Side-chain replacements in a nanobody designed against a Granulicella AraC-family regulator

The starting design was a 124-residue nanobody (VHH) modelled against an AraC-family transcriptional regulator from Granulicella. The target sequence may represent just one domain of that protein.

Target: MRFKDLLGQTPLEYVTEWRMQKAMQLLEQRDKKLADVARSVGYESDAAFSKAFKRVVGASPREYLKRGVGDCDQSL

Starting nanobody: QVQLQQSGGGLVQAGGSLRLSCAASGRTRGYNVTGWFRQAPGKEREFVGGILLITGKTTYADSVRGRFTISRDDAKATVYLQMNSLKPEDTAVYYCATARVYAGQDSPSRYDIWGQGTQVTVSS

Co-folded model of the target and the binder:
């Protein structure tokens, strides 16, 4: 039975989504540059990182920063 | 952790309207997608629609497009499903759920946290 059959995704898709969740965490840190985050999660190309991030997360890294970074301490 | 509390269901005549609410509490950071699903007796849960909280982008299943609208109130950490022009085939238990990422938002398996479910019954 293939990995995709169990989880509805290929092993590469699973790893990519894990990388993008890690990237979200890094982007929430103050003064992190996009290039540094991309490298930290295994991308040499900023463009390739941003494309994968938008596909997985649904918004560009810049859109994510606008929405979420200032509220890291917020509790509901 | 995150909890989702649903409200707003009930019985309504065909052609009527209902608004469902999904209020999030606890540590909501990192949960960027709210999805709505429904399950009729004997059927699988099916995707109704969703919202990406980062951008406000909404997506709908074809069966409800034009009749259902998803909105939100960020101050109350609440997502709404406005259901108009209801039909008997809309009768189901409705669930809200939340996930960290947008990819695969129409699949129930991608959602980590689920609301308790709300019965909606549409009489003819």
């Amino acid at each position: 039975m293939r990995f995709k059959d169990l989880l509805g995704q290929t092993p590469l898709e699973y790893v990519t989504e894990w990388r993008m969740q890690k990237a979200m965490q890094l982007l929430e840190q103050r003064d992190k540059k996009l290039a540094d985050v991309a490298r930290s999660v295994g991308y040499e190309s900023d463009a390739a990182f941003s494309k994968a991030f938008k596909r997985v997360v649904g918004a560009s890294p810049r859109e994510y920063l606008k929405r979420g970074v200032g509220d890291c301490d917020q509790s509901l | 952790q995150v909890q989702l509390q649903q409200s707003g269901g009930g019985l309504v005549q065909a052609g009527g309207s209902l608004r469902l609410s999904c209020a999030a509490s606890g540590r909501t950071r990192g949960y960027n997608v709210t999805g709505w699903f429904r399950q009729a007796p004997g059927k699988e849960r099916e995707f109704v629609g969703g919202i990406l909280l980062i951008t406000g982008k909404t997506t709908y299943a074809d069966s409800v497009r034009g009749r259902f609208t998803i909105s939100r109130d960020d101050a109350k950490a609440t997502v709404y499903l406005q259901m108009n022009s209801l039909k008997p085939e809309d009768t189901a238990v409705y669930y809200c759920a939340t996930a960290r990422v947008y990819a695969g938002q129409d699949s129930p398996s991608r959602y980590d946290i689920w609301g308790q479910g709300t019965q909606v019954t549409v009489s003819s």

Residues are numbered sequentially along each chain, not by an antibody scheme. All structures and binding outcomes here were computational estimates, and none was measured.

The nanobody sat on a mostly helical surface and used all three CDRs. In CDR3, V101 lay against target Q21 and V56, Y102 and A103 made backbone-to-backbone hydrogen bonds with target V56, and R110 formed a salt bridge with target E17. In CDR2, L52 covered target G58, I54 rested on target A59, E63 and Y64, and L53 made a backbone hydrogen bond to target R67. That arginine also paired with framework D74 and sat near the positive charge of framework R72. In CDR1, R29 leaned on target E28 and C72.

Each mutant carried one replacement in the nanobody and was compared with the reference, meaning the best design up to that point.

1. S109Q left predicted affinity about where it was. Serine at this CDR3 position had no consistent contact with the target, and the longer glutamine only grazed target L7. A polar amide brushing a leucine probably had little to offer. The starting design remained the reference.

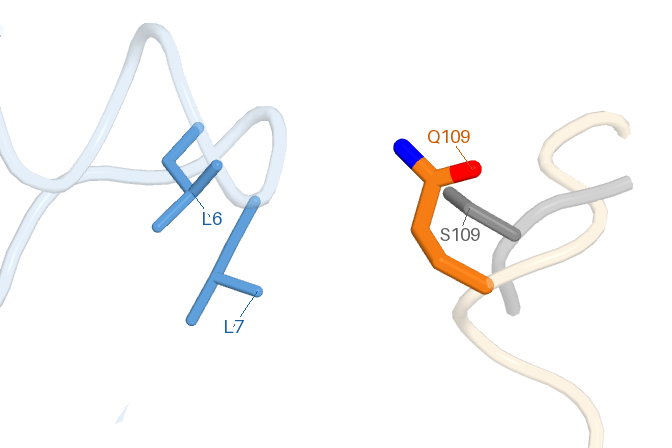
S109Q near target L6 and L7, with the old side chain in gray, the new one in orange and target residues in blue. Throughout, dashed lines are the polar contacts of just the one model drawn; the text counts only contacts that most of the models share.

2. V101L was predicted to stabilize the complex. Valine in CDR3 had rested against target Q21 and V56, and leucine kept both while extending to target E17. Glutamate and glutamine have nonpolar carbons beneath their polar tips, so a slightly longer aliphatic side chain plausibly buried more surface between these helical residues. This mutant became the reference.

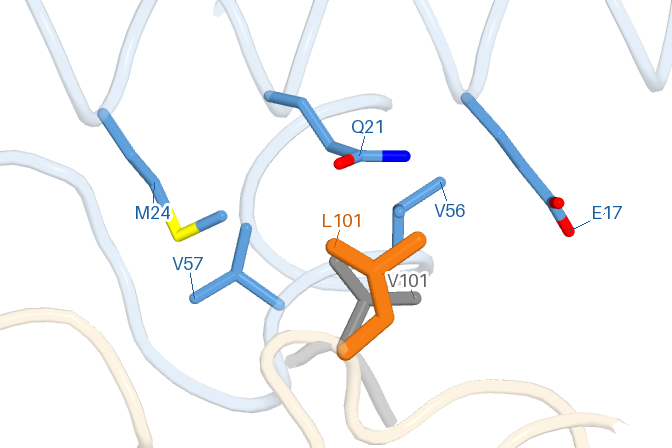
V101L with target E17, Q21, M24, V56 and V57.

3. With A103V, predicted affinity rose. Alanine in CDR3 had touched target V56 and hydrogen-bonded to it through the backbone. Valine preserved that arrangement and also reached target E17. Its extra methyl groups likely filled space beside the hydrogen bond, and a beta-branched residue generally suits an extended backbone. The reference now carried V101L/A103V.

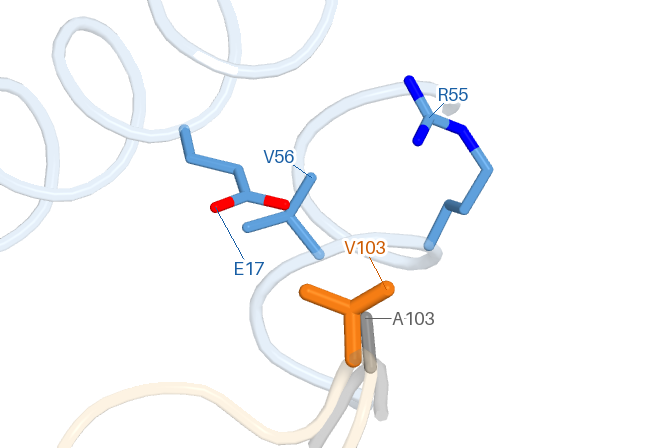
A103V beside target E17, R55 and V56.

4. T55S ranked lower than the reference. The CDR2 threonine had made only glancing contact with target A59 and E63, and serine lost even that. Both residues carry a hydroxyl, so the difference came down to a methyl group, which may have supplied a little packing or helped hold the loop in shape. Threonine stayed.

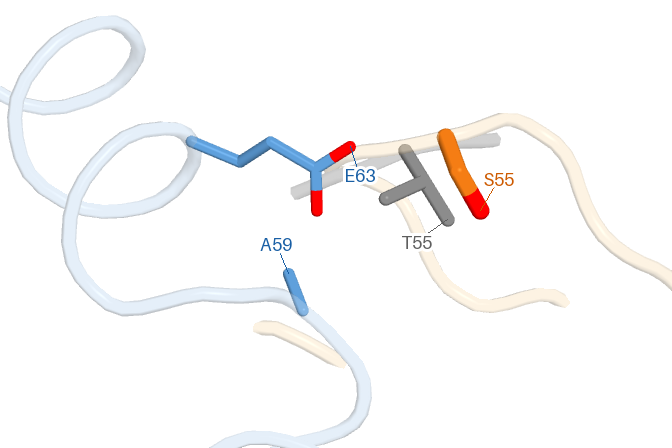
T55S next to target A59 and E63.

5. L101S was predicted to destabilize the complex severely. Leucine had been nestled among target E17, Q21 and V56, whereas the serine mutant could not be placed on the target with any confidence, so its contacts could not be read. A small polar residue presumably left this spot unfilled and removed a central piece of nonpolar packing. The replacement was dropped.

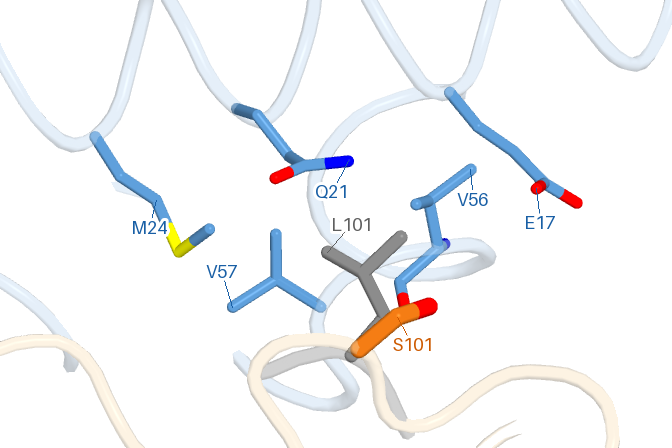
L101S laid onto the earlier design's pose, with target E17, Q21, M24, V56 and V57.

6. L101F was computed to be unfavorable. Phenylalanine retained leucine's contacts with target E17, Q21 and V56 and added target M24, but the neighboring nanobody residue Y102 lost its contact with target V57. The rigid ring may have been bulky enough to nudge CDR3 out of place. With valine, serine and phenylalanine all ranking below leucine, the position seemed to select for size and shape as well as hydrophobicity. Leucine was kept.

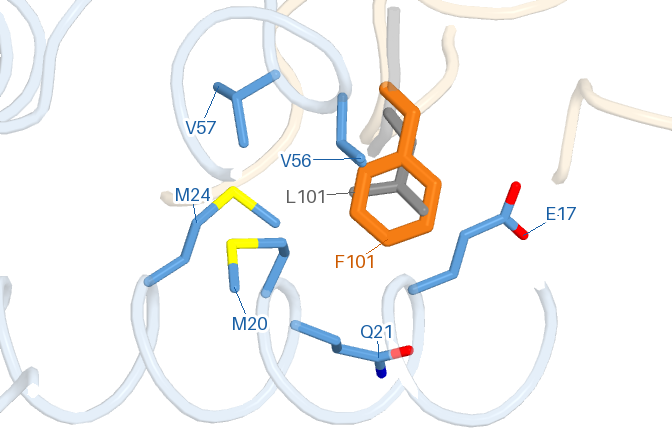
L101F among target E17, M20, Q21, M24, V56 and V57.

7. Predicted affinity fell sharply with I54Q. In the reference, this CDR2 isoleucine lay against target A59, E63, Y64 and R67. Glutamine held on to A59 and R67 but lost E63 and Y64, and a new contact between nanobody R100 and target M24 did not make up for it. The likely explanation was that a branched hydrocarbon fitted against the tyrosine ring and its neighbors better than a flexible amide, which is also costly to bury. The reference was unchanged.

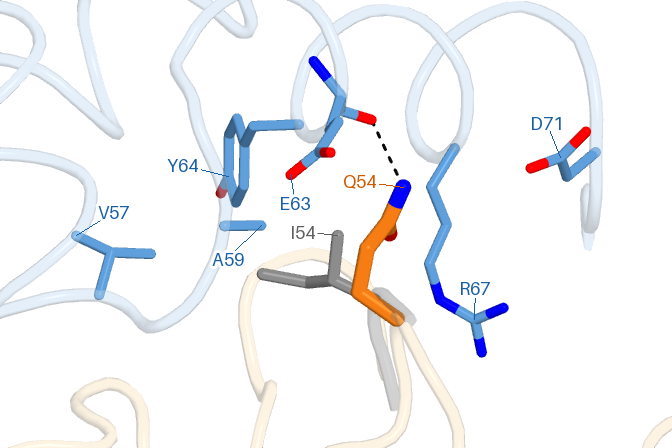
I54Q with target V57, A59, E63, Y64, R67 and D71.

8. V33F ranked below the reference. Neither valine nor phenylalanine at this CDR1 position made a lasting contact with the target, so the interface contacts did not explain the result. One possibility was that the larger ring disturbed the nanobody's own loop packing. Valine was retained.

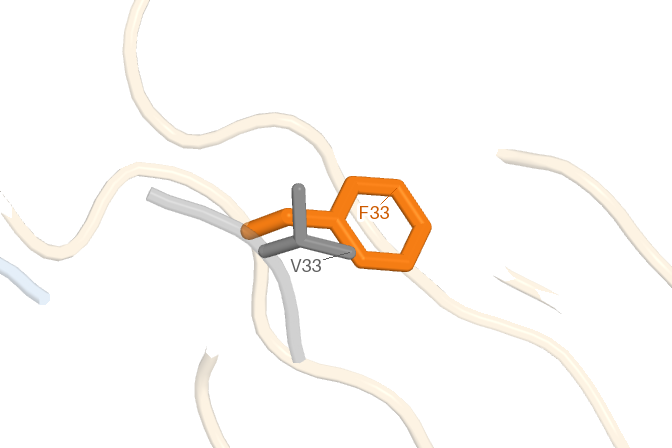
V33F, with no target residue close enough to be drawn.

9. R100M was computed to be roughly neutral. Arginine in CDR3 had only skimmed target Q21 and M24, and methionine did the same. Exchanging a charged side chain for a long nonpolar one evidently mattered little when neither engaged the surface closely. The replacement was not carried forward.

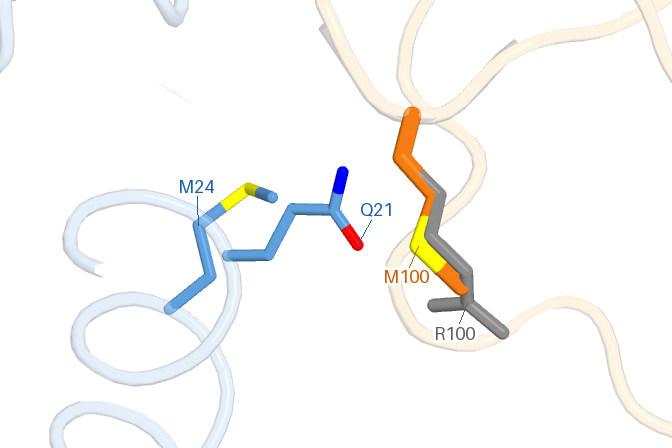
R100M near target Q21 and M24.

10. L52H was computed to be favorable. Leucine in CDR2 had simply covered target G58. Histidine kept that contact and added a hydrogen bond to the backbone of target V57, while nanobody T55 settled more firmly against target A59. The target passes from a helix into a loop here, and glycine leaves the main chain accessible, which probably suited a flat ring able to both pack and hydrogen-bond. The reference became L52H/V101L/A103V.

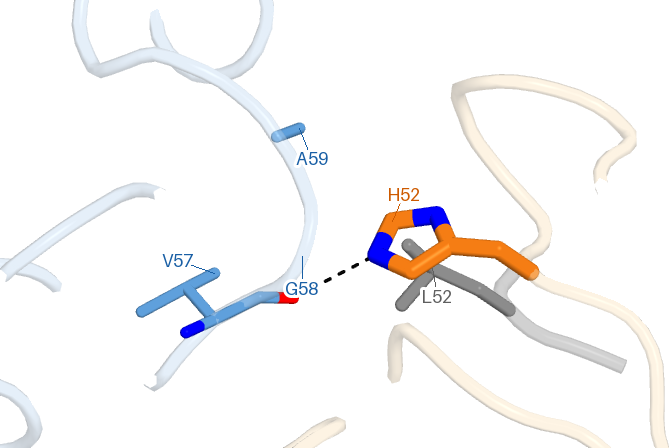
L52H against target V57, G58 and A59.

11. V103W lowered predicted affinity. Tryptophan kept valine's contacts with target E17 and V56, including the backbone hydrogen bond, and reached further to target E13. The contacts alone therefore did not account for the loss, although a large indole may have fitted awkwardly beside the glutamates or screened them from water. Valine, which had now outranked both a smaller and a larger residue, stayed in the reference.

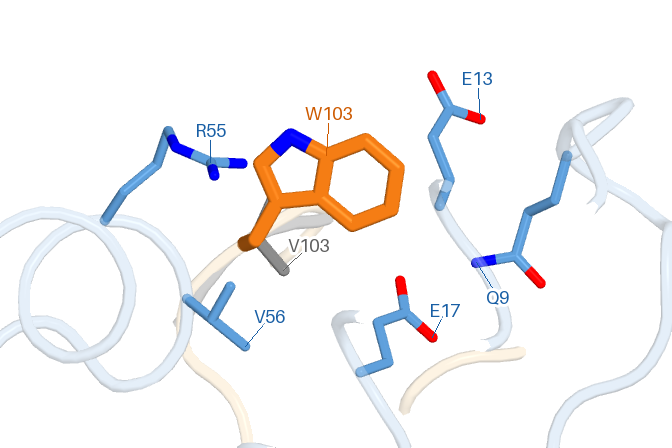
V103W with target Q9, E13, E17, R55 and V56.

12. T55Y was computed to be strongly unfavorable. Threonine had rested on target A59. Tyrosine spread across target G58, A59 and E63 and hydrogen-bonded to both E63 and the backbone of target S60, while nanobody H52 gained a hydrogen bond to the backbone of target G58. However, nanobody I54 lost its contact with target E63. The ring may have won its new contacts by displacing a neighbor that mattered more. Since serine had also ranked lower, threonine's compact, branched shape appeared to fit best, and it was kept.

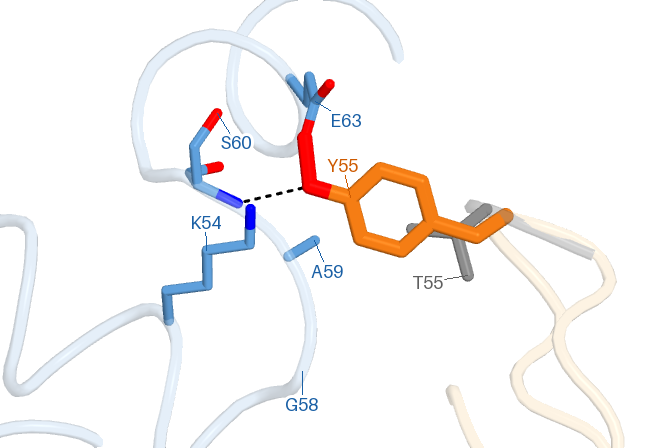
T55Y beside target K54, G58, A59, S60 and E63.

13. Y102V ranked level with the reference. Like tyrosine, valine at this CDR3 position made the backbone hydrogen bond with target V56 and lay against target V57 and G58. This suggested that the position worked mainly through its main chain and the base of its side chain, with the aromatic ring adding little. With no gain from the change, tyrosine remained.

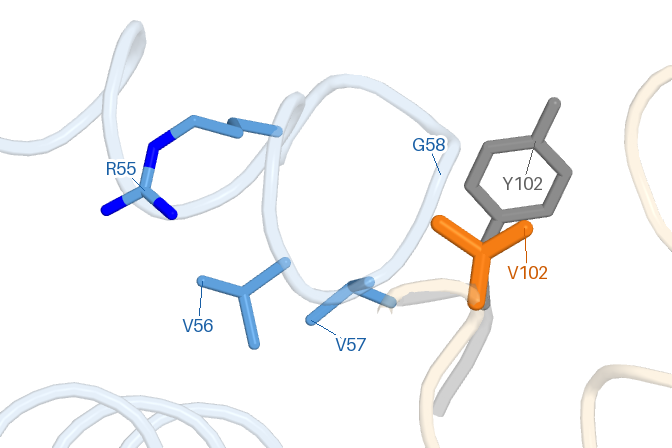
Y102V along target R55, V56, V57 and G58.

14. Predicted affinity hardly moved with R29V. The CDR1 arginine had leaned on target E28 and hydrogen-bonded to its backbone. Valine kept the contact but gave up the hydrogen bond. A bond at the edge of an interface competes with water, which might be why its loss went almost unnoticed. The reference kept arginine.

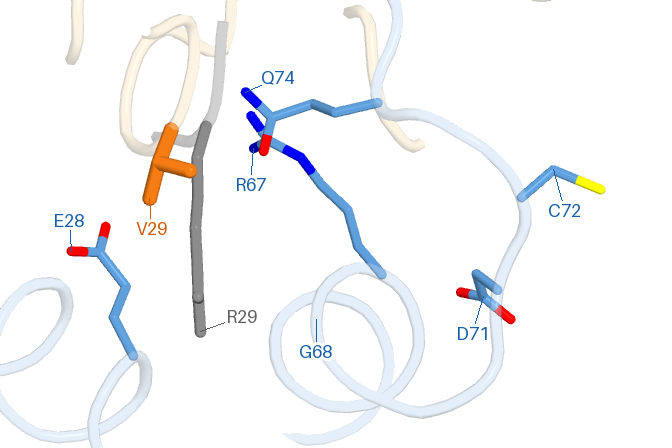
R29V with target E28, R67, G68, D71, C72 and Q74.

15. T34M was predicted neither to stabilize nor to destabilize the complex appreciably. Threonine at this CDR1 position had no regular partner on the target, and methionine found none despite its greater reach. The added nonpolar surface apparently had nothing on the target to cover, and the mutant was set aside.

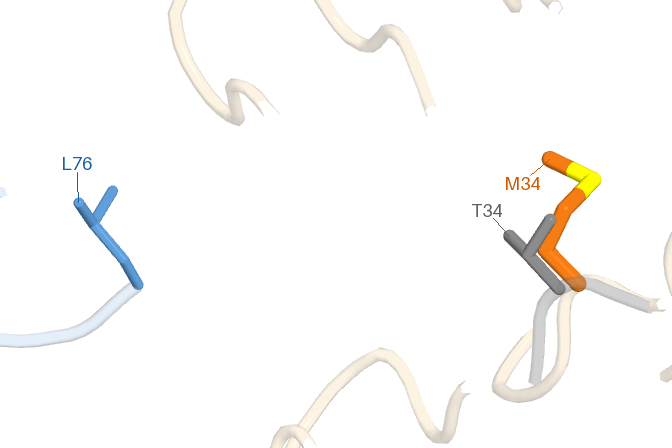
T34M with target L76.

16. R29S ranked about the same as the reference. Serine lost arginine's hydrogen bond to the backbone of target E28 and kept only a faint contact with that residue. Arginine, valine and serine differ widely in size and charge, so their similar outcomes implied that this CDR1 side chain contributed little. The reference again stood.

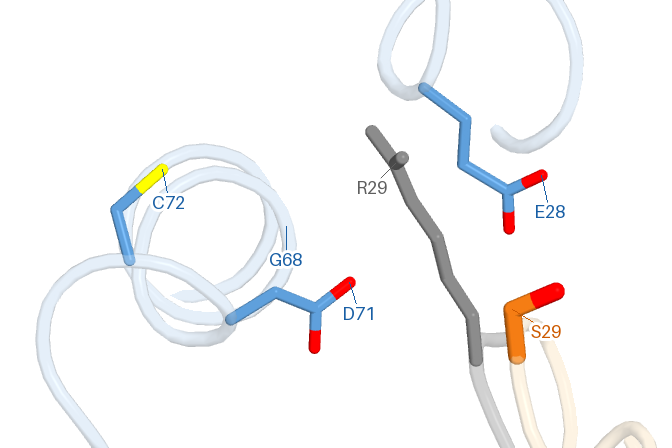
R29S near target E28, G68, D71 and C72.

17. L53I had essentially no effect on predicted affinity. In the reference, this CDR2 leucine touched L76, the last residue of the target sequence. Isoleucine lost that contact and lightly brushed target R67 instead. Chain ends are often mobile, so the contact with L76 may have been worth little to begin with. Leucine was left in place.

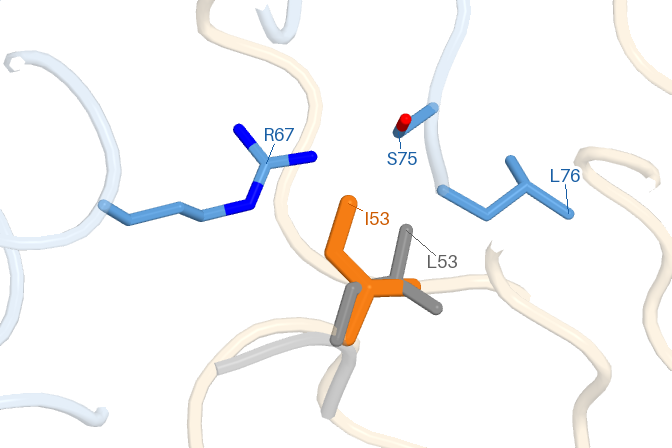
L53I with target R67, S75 and L76.

18. G30P was computed to be about neutral. Glycine in CDR1 had been in marginal contact with target M24, E28 and Y64. Proline was similarly loose against those residues and also skimmed target R67, and the nanobody sat somewhat differently on the target. Proline restricts the backbone far more than glycine does, which could explain the movement, but no close packing came of it. The replacement was not adopted.

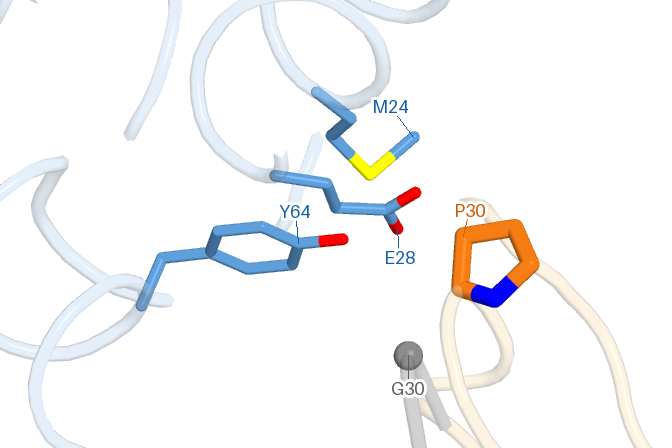
G30P facing target M24, E28 and Y64.

19. R110S was predicted to destabilize the complex. The CDR3 arginine had formed a salt bridge with target E17, whereas the short, uncharged serine made no persistent contact with the target. Losing that ion pair was the most likely cause. Nanobody L101 and V103 also lay against E17, so arginine seemed to complete the fit by meeting the charged tip of a residue they helped cover. Arginine was retained.

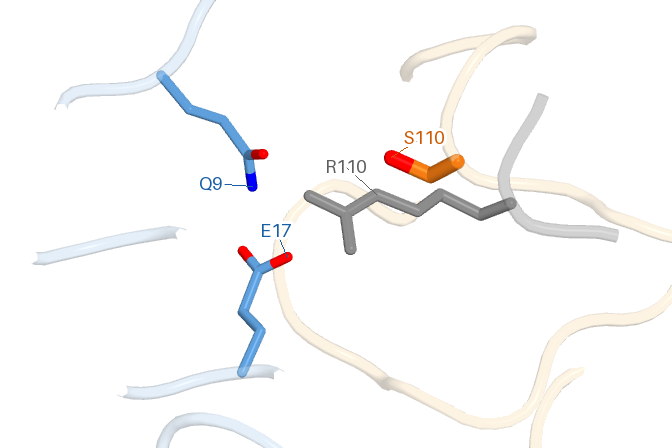
R110S with target Q9 and E17.

The best design overall was L52H/V101L/A103V. It ranked far higher than the starting nanobody, although its predicted interface was only moderately confident.

Final nanobody: QVQLQQSGGGLVQAGGSLRLSCAASGRTRGYNVTGWFRQAPGKEREFVGGIHLITGKTTYADSVRGRFTISRDDAKATVYLQMNSLKPEDTAVYYCATARLYVGQDSPSRYDIWGQGTQVTVSS

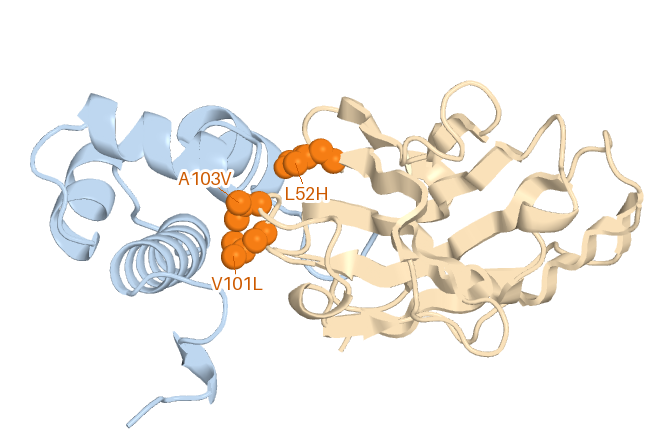
The whole final complex, with the target in pale blue, the nanobody in pale orange and the side chains that differ from the start as orange spheres.

The predictions favored a binder that covered two neighboring patches. On the first, around target E17, Q21 and V56, they favored medium-sized aliphatic side chains in CDR3, with leucine at 101 and valine at 103. Arginine at 110 supplied the opposite charge for target E17. Positions 102 and 103 held backbone hydrogen bonds to target V56, and 102 accepted either tyrosine or valine.

On the second patch, running from target V57 through G58 and A59 to E63, Y64 and R67, the predictions favored three CDR2 residues. Histidine at 52 could cover the glycine and hydrogen-bond to the target backbone, isoleucine at 54 provided nonpolar packing, and threonine at 55 fitted compactly against target A59. Nanobody positions 29, 30, 34, 53, 100 and 109 were largely indifferent to the replacements tried.

The changes to avoid, according to the predictions, were serine at 101 or glutamine at 54 in place of hydrophobic residues, loss of the arginine at 110, and trimming 55 to serine. Large aromatics were also disfavored at 33, 55, 101 and 103, even though at the last three they touched more of the target. The modelled surface favored side chains just large enough to fill their places without disturbing the contacts next door.